Sequence variants of a minibinder against a TIGR00725 family protein

The target was a bacterial protein of the TIGR00725 family. The site considered here was a largely helical surface with adjoining loops, rich in charged and polar side chains.

Target sequence: MSKNKKVIISVIGGHDRDLKVEQLAHDIGKIIAKMDAVLVCGGLEGVMEAAARGCQQAGGTTIGLLPGTNKADANQYIEIALPTSIGYARNAMVACCADIIVALAGSHGTSCEISYGLVYKKPVIDLGGWNRKGMIKVKNLKEAETEIRKLIREISGE

Starting minibinder, 93 residues: SEESNDTNIPGARALKFVVPNATKEQAKIILRRIKNMISKVEKKYEVFIILKSEMEGGDLLIRAEIAREEGMSEEALAEVVELVRRETEAITN

This is the structural model for those sequences.
């Protein structure tokens, strides 16, 4: 990877409100910022908003790939809002742009992003109990942080 | 309003409110105002707040779940919970 390129970490998960899942997403956002990586998400609510909040509060960069045409649809913690106009197809972009994908609990949209990540041969960390073949299973935040650090070192050629 | 600690995170607090006979339009306005207030509270204090709502029998049911971020005391959390309760009641009454 070139000296000036930052690692892109996509965070995926549900938009249904769950305090425990969103607290975990928030903490993942802080970790991404601490590692000087860029957070990418779908830019909307739930896990996306919680992760963006944690990342921004820790001084990190947040990018939202929005399904529609209006930047204003992004949650307030997205620094760089990118409307795509392609609806659900934007899930493929969230997976494709990532160097690393962190998956929290979610539903069909998240399952779709996991599948794209696996097809594109991206490392997909399972912090959501998905238990799908090809994912990197972790039990908690500490294991997720350890795995993210390991993957960043591998991407950087260390 | 009612307060509890019946959440899926230990130490988090929950507040429940009922707005009787709310129309869909009234509910949208009320929830927007509550969301705006919550955003300001989250910016000022080390708390994480989730707002849940549903319409039941013509009533708007509102549940706010409030968790402290690491480092906040129980006393500081209690003050934030009371602030959220008071501001929400002002919006809903």

On the target, helices supplied L19, K20, E22, Q23, H26, D27, K30, E49, A50, R53, Q56 and Q57 to the site, and loops supplied R17, D18, Q76 and Y77. All structures and binding outcomes described here came from computation, and none was measured. Mutations always refer to the binder. Each trial was built on and compared with the current lead, initially the starting design, which could not be placed reliably on the target.

Trial 1. K43R, in the binder's first helix, was predicted to be neutral. The mutation kept the positive charge while replacing an amine with the broader guanidinium group, which can donate more hydrogen bonds. Neither version had a dependable position on the target, so no contacts could be assigned, and the starting design remained the current lead.

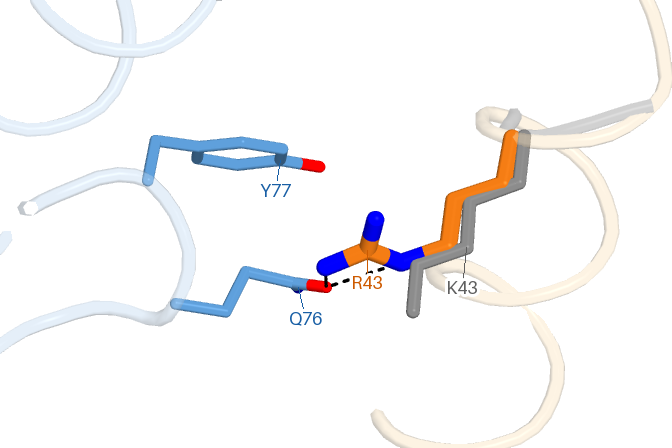
Binder mutation K43R with target Q76 and Y77, showing the old side chain in gray, the new one in orange and target residues in blue. Throughout, dashed lines are the polar contacts of just the one model drawn; the text follows the consensus of the predictions, so the two can differ.

Trial 2. L51W, in the third strand, underperformed in silico. A medium-sized aliphatic side chain gave way to a bulky indole ring. The binding mode was uncertain both before and after, which left the decline without a structural explanation.

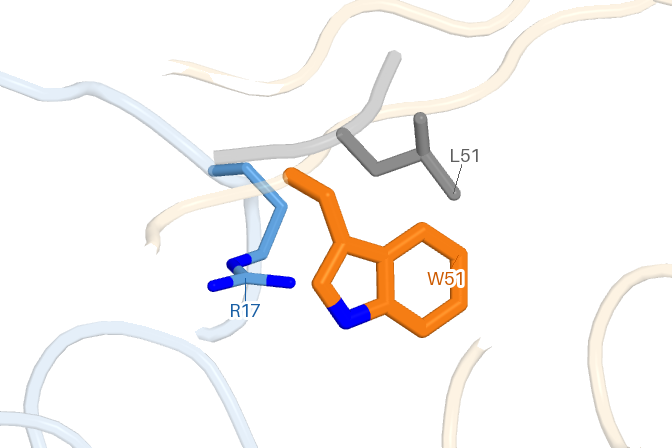
Binder mutation L51W with target R17.

Trial 3. With F48N, also in the third strand, computed binding went down. An aromatic ring was exchanged for a small polar amide. The loss of hydrophobic surface may have mattered, but neither complex was modelled reliably enough to show it.

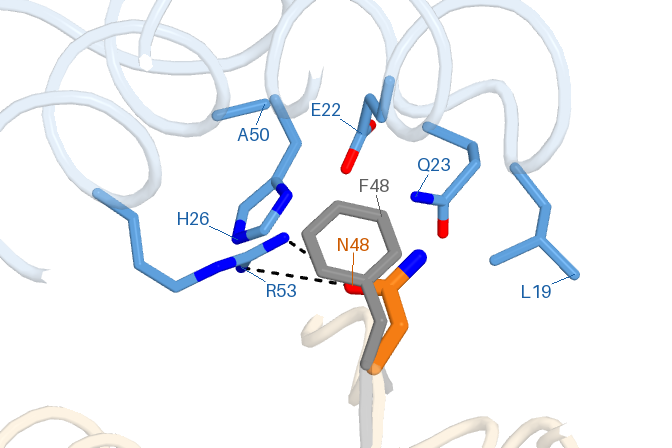
Binder mutation F48N with target L19, E22, Q23, H26, A50 and R53.

Trial 4. N8Y, in a loop near the binder's N terminus, was predicted to be deleterious. Tyrosine can form hydrogen bonds, as asparagine can, but is much larger and more hydrophobic. The binder's placement stayed unresolved, and the result could not be traced to any contact.

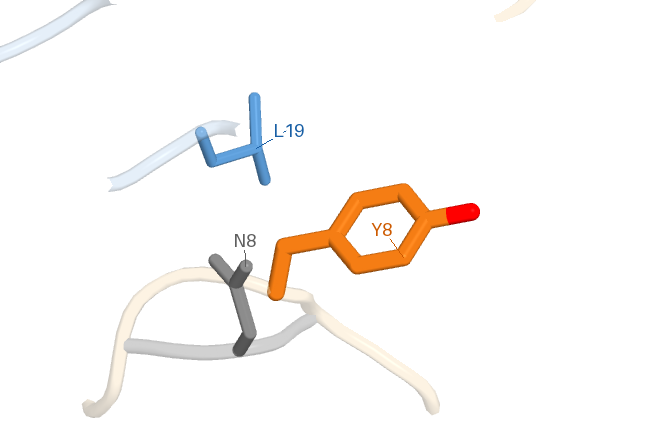
Binder mutation N8Y with target L19, the old binder superimposed on the new pose.

Trial 5. F48P lowered computed binding. Proline removed the aromatic ring from the third strand, along with a backbone NH of the kind that strands use for pairing. No trustworthy complex emerged, although the declines with both asparagine and proline suggested that the phenylalanine itself was useful.

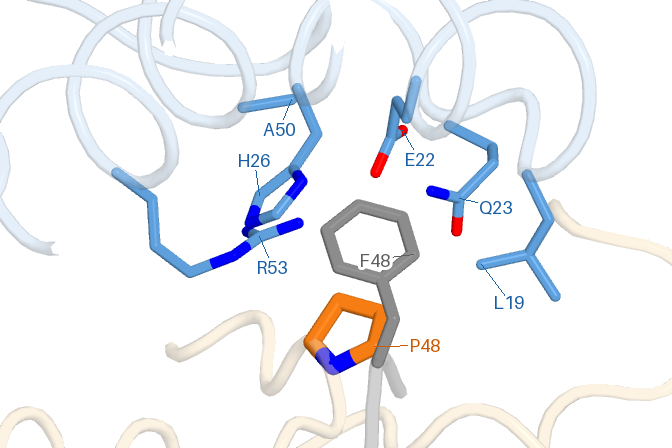
Binder mutation F48P with target L19, E22, Q23, H26, A50 and R53.

Trial 6. The double mutation N8D/E65Q underperformed the current lead in silico. It added a negative charge to the N-terminal loop and removed one from the fourth strand, with little change in size at either position. The binder's orientation was still in doubt, and the two effects could not be separated.

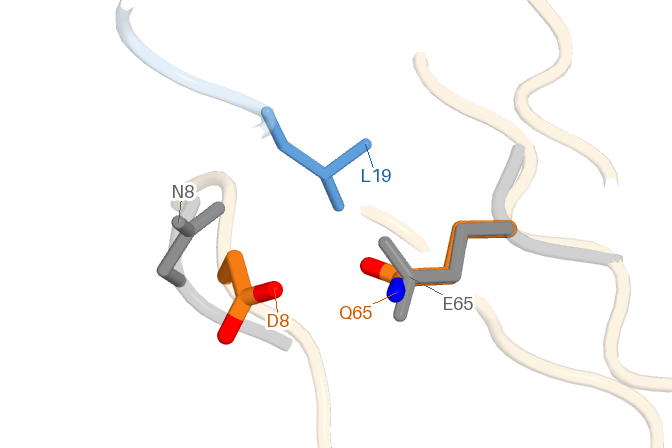
Binder mutations N8D/E65Q with target L19, the old binder superimposed on the new pose.

Trial 7. S39D/K43R, at positions about one turn apart in the first helix, was predicted to be beneficial. The binder now adopted a well-defined pose, in which its D39 formed a hydrogen bond to target Q57 and its R43 lay against the same glutamine. Because K43R alone had been neutral, the gain appeared to require D39, whose carboxylate reaches farther than a serine hydroxyl and readily accepts a hydrogen bond from an amide. Whether D39 also needed R43 was not tested. Both mutations were carried forward.

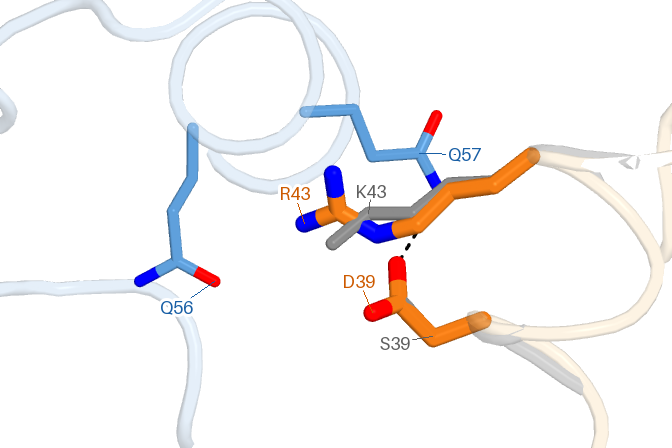
Binder mutations S39D/K43R with target Q56 and Q57, the old binder superimposed on the new pose.

Trial 8. With N8H/F48N, computed binding fell sharply. In the current lead, binder N8 was hydrogen-bonded to target D18, and binder F48 rested against target L19, E22, Q23 and H26. The variant could no longer be positioned with confidence. A small amide would be a poor substitute for a ring covering that helical surface, and F48N alone had been unfavorable in trial 3, but N8H may have shared in the loss.

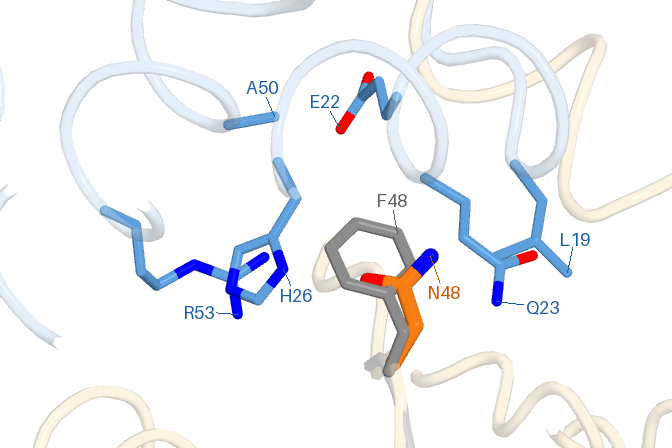
Binder mutation F48N with target L19, E22, Q23, H26, A50 and R53, the variant superimposed on the earlier design's pose.

Trial 9. E42Q/I50R, affecting the first helix and third strand, was predicted to be strongly deleterious. Binder E42 had formed a salt bridge with target R53 and a hydrogen bond to target Q57, while binder I50 had nestled against target R17, L19 and E22. After mutation, no reliable binding mode remained. Glutamine lacks the charge needed for the salt bridge, and arginine would put a long cationic side chain beside target L19 and R17. Either change, or both, could have been responsible.

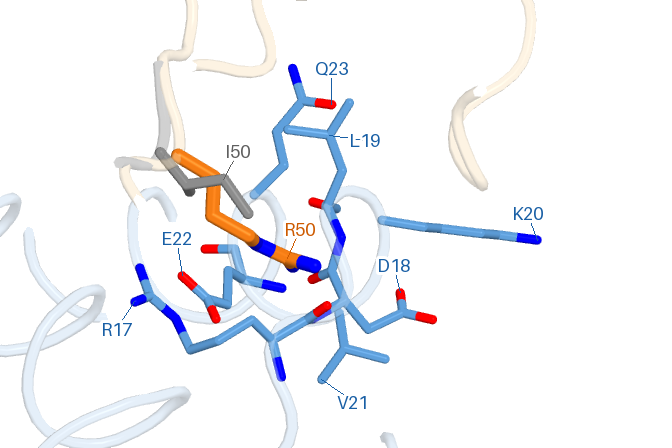
Binder mutation I50R with target R17, D18, L19, K20, V21, E22 and Q23, the variant superimposed on the earlier design's pose.

Trial 10. I9V, in the N-terminal loop, outperformed the current lead by a wide margin in silico and was retained. Valine is one carbon smaller than isoleucine, yet it contacted the same target residues, L19 and K20. Elsewhere, binder R43 gained a hydrogen bond to target Q56. The smaller branched side chain may have let the binder seat more comfortably, but the contacts did not account for so large a gain.

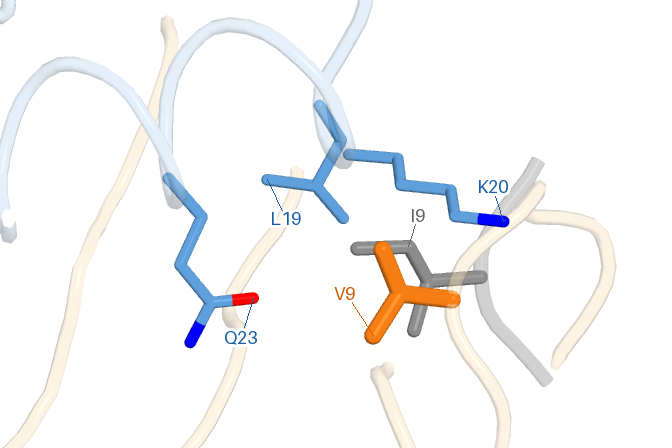
Binder mutation I9V with target L19, K20 and Q23.

Trial 11. I49Q, in the third strand, sent computed binding steeply down. Binder I49 had been hydrogen-bonded through its backbone to target R53, whereas the variant's position on the target was indeterminate. Glutamine has the same backbone groups, so the effect was probably indirect. The hydrophobic, beta-branched isoleucine may have held the strand in the shape that presented its neighbors, F48 and I50, to the target.

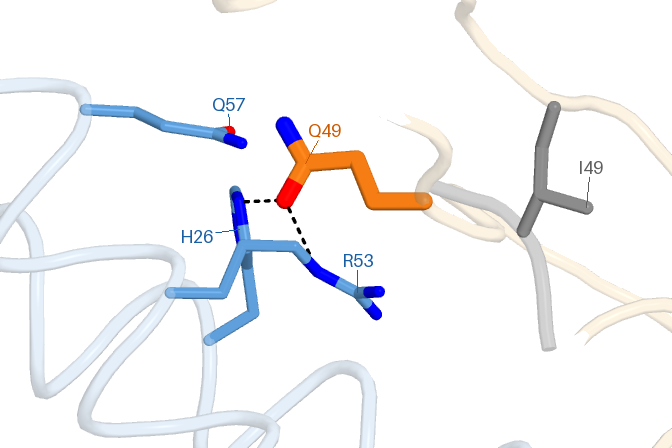
Binder mutation I49Q with target H26, R53 and Q57.

Trial 12. E42L, in the first helix, was predicted to be deleterious. Leucine still leaned on target R53 and made a backbone hydrogen bond to it, but the glutamate's salt bridge with R53 and hydrogen bond to target Q57 were gone. Binder R43 lost its contacts with target Q56 and Q57. Binder D39 switched from target Q57 to Q76 and came close to the like-charged target E49. These shifts suggested that the carboxylate at position 42 helped keep the helix in register.

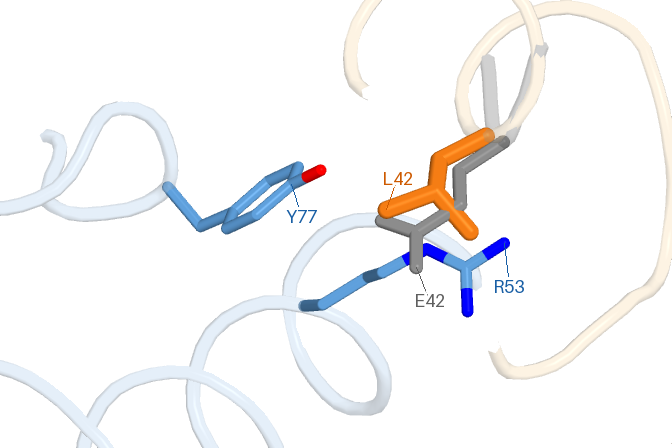
Binder mutation E42L with target R53 and Y77, the old binder superimposed on the new pose.

Trial 13. With E69K, in the loop after the fourth strand, computed binding went up, and the variant became the current lead. The glutamate had formed a salt bridge with target K30 while sitting near the like-charged target D27. Lysine reversed the arrangement, pairing with D27 and lying near K30. Hydrogen bonds from binder R43 to target Q56 and from binder K52 to the backbone of target R17 were lost. With one attraction and one repulsion in each version, the contacts gave no clear reason for the improvement.

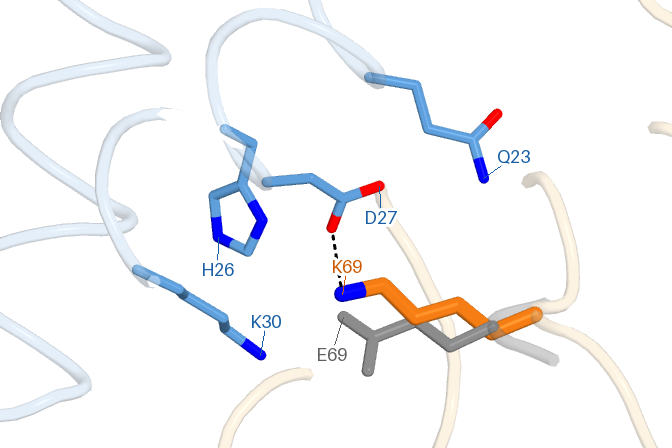
Binder mutation E69K with target Q23, H26, D27 and K30.

Trial 14. K69M, at the same loop position, underperformed in silico. Methionine settled against target H26, giving up both the salt bridge with D27 and the repulsion from K30. Binder V9 gained contact with target Q23, but the first helix lost hydrogen bonds from N36 to target Q76 and from D39 and E42 to target Q57. Binder D39 instead bonded to target Q76, near the acidic E49. A salt bridge at position 69, which both lysine and glutamate had offered, may have helped to steady the whole pose.

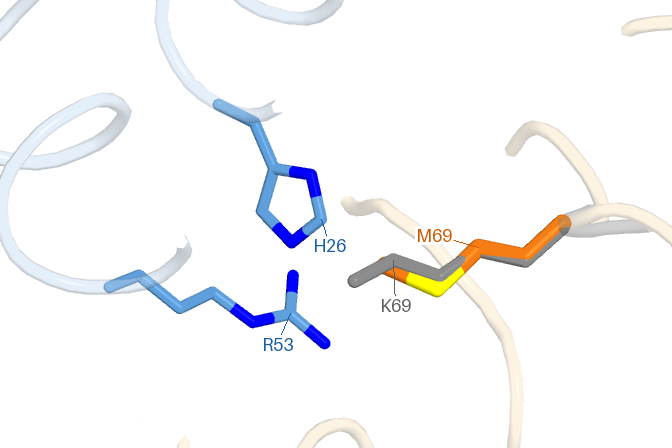
Binder mutation K69M with target H26 and R53, the old binder superimposed on the new pose.

Trial 15. R68E, a charge reversal in the fourth strand, reduced computed binding. Arginine and glutamate each only grazed target Q23, so direct contacts did not explain the result. A change in local electrostatics or in the binder's own interactions was possible.

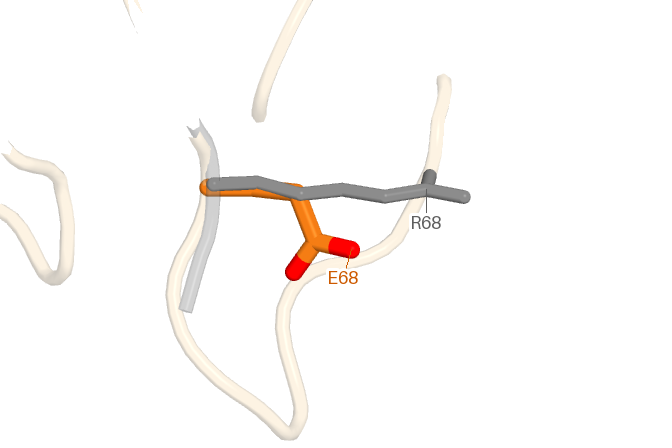
Binder mutation R68E, with no target residue near enough to be drawn.

Trial 16. I50L/A76K was predicted to be beneficial, and both mutations entered the current lead. In the third strand, leucine met the same target residues as isoleucine, namely R17, L19 and E22, and binder K52 regained its hydrogen bond to the backbone of target R17. Position 76, in the second helix, had no consistent contact with the target as either alanine or lysine. A better fit of the differently branched leucine was plausible, but neither mutation was tested alone, and an indirect contribution from K76 could not be excluded.

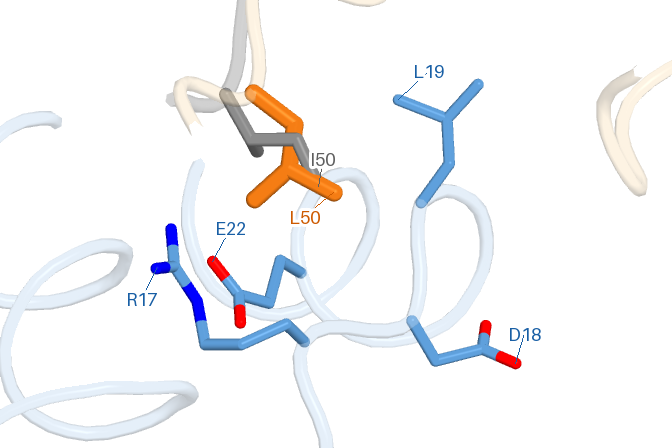
Binder mutation I50L with target R17, D18, L19 and E22.

Trial 17. The reversion K69E left computed binding essentially unchanged. In the current lead, this loop lysine had a hydrogen bond to target H26 and a salt bridge with target D27, close to the like charge of K30. Glutamate paired with target K30 and lay near D27, while binder R43 recovered its hydrogen bond to target Q56. The advantage of lysine in trial 13 therefore did not recur in this background, suggesting that the target's adjacent opposite charges could accommodate either sign. K69 was kept.

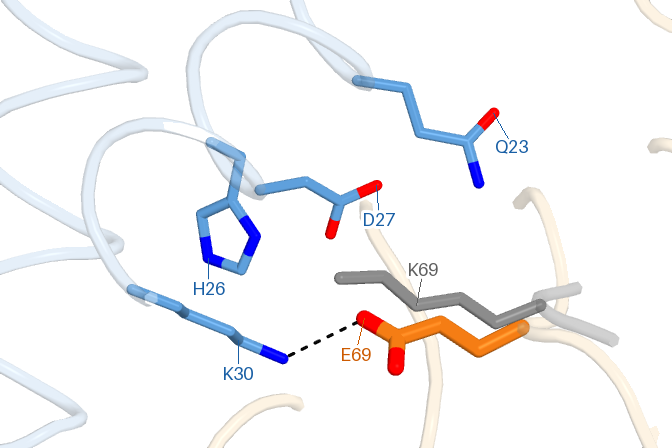
Binder mutation K69E with target Q23, H26, D27 and K30.

Trial 18. D39E, in the first helix, underperformed in silico. Aspartate had been hydrogen-bonded to target Q57 and had rested on Y77, whereas glutamate made only glancing contact with target Q56, Q57, Q76 and Y77. Binder R32 and N36 also lost their contacts with target Q76. Since the charge was unchanged, the extra methylene group probably made the side chain too long for this polar patch.

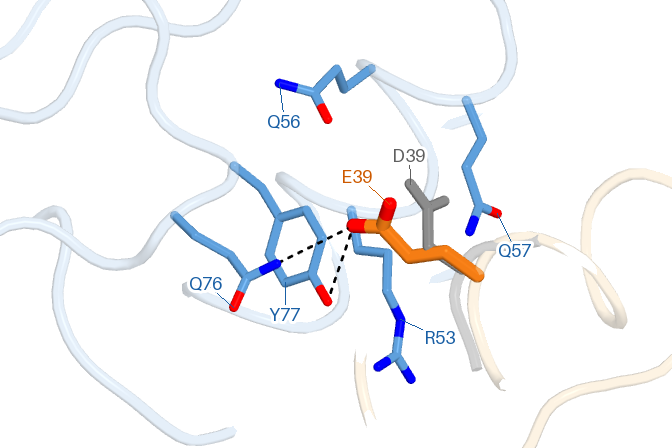
Binder mutation D39E with target R53, Q56, Q57, Q76 and Y77.

The best design overall came from trial 16 and differed from the start by I9V/S39D/K43R/I50L/E69K/A76K. It far outperformed the starting design in silico, and its interface was predicted with confidence.

Final sequence: SEESNDTNVPGARALKFVVPNATKEQAKIILRRIKNMIDKVERKYEVFILLKSEMEGGDLLIRAEIARKEGMSEEKLAEVVELVRRETEAITN

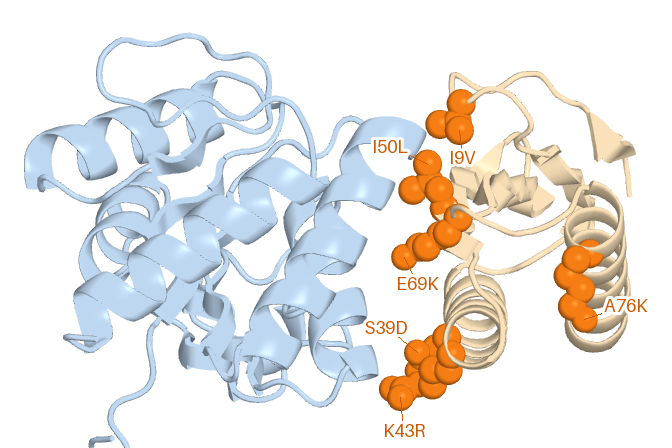
The whole final complex, with the target in pale blue, the binder in pale orange and side chains that differ from the start as orange spheres.

Taken together, the predictions favored a binder that surrounded target L19 with mostly nonpolar side chains. Binder V9, F48, L50, E65 and A67 all touched that leucine, and F48 extended across target E22, Q23, H26 and A50. The preferred residues were an aromatic ring at position 48, valine over isoleucine at 9, and an aliphatic side chain at 50. Hydrogen bonds bordered this patch, linking binder N8 to target D18, the backbones of binder I49 and L51 to target R53 and R17 respectively, and binder K52 to the backbone of target R17.

Along the first helix, the predictions favored precisely placed polar groups: a short carboxylate at 39 for target Q57 and Y77, and a glutamate at 42 for target R53 and Q57. Binder R43 also lay against target Q57, R32 and N36 engaged target Q76, and K35 formed a salt bridge with target E49, although the last three positions were never varied. At 69, facing target D27 and K30, a charged side chain was favored, with no consistent preference for its sign.

The single changes to avoid, on these predictions, were tyrosine at 8, the longer glutamate at 39, leucine at 42, asparagine or proline at 48, glutamine at 49, tryptophan at 51, glutamate at 68 and methionine at 69. The pairs N8D/E65Q, N8H/F48N and E42Q/I50R were also disfavored. All of the steepest losses in computed binding came from variants that put a polar or charged residue at positions 48 to 50, so the predictions favored keeping that stretch of strand hydrophobic.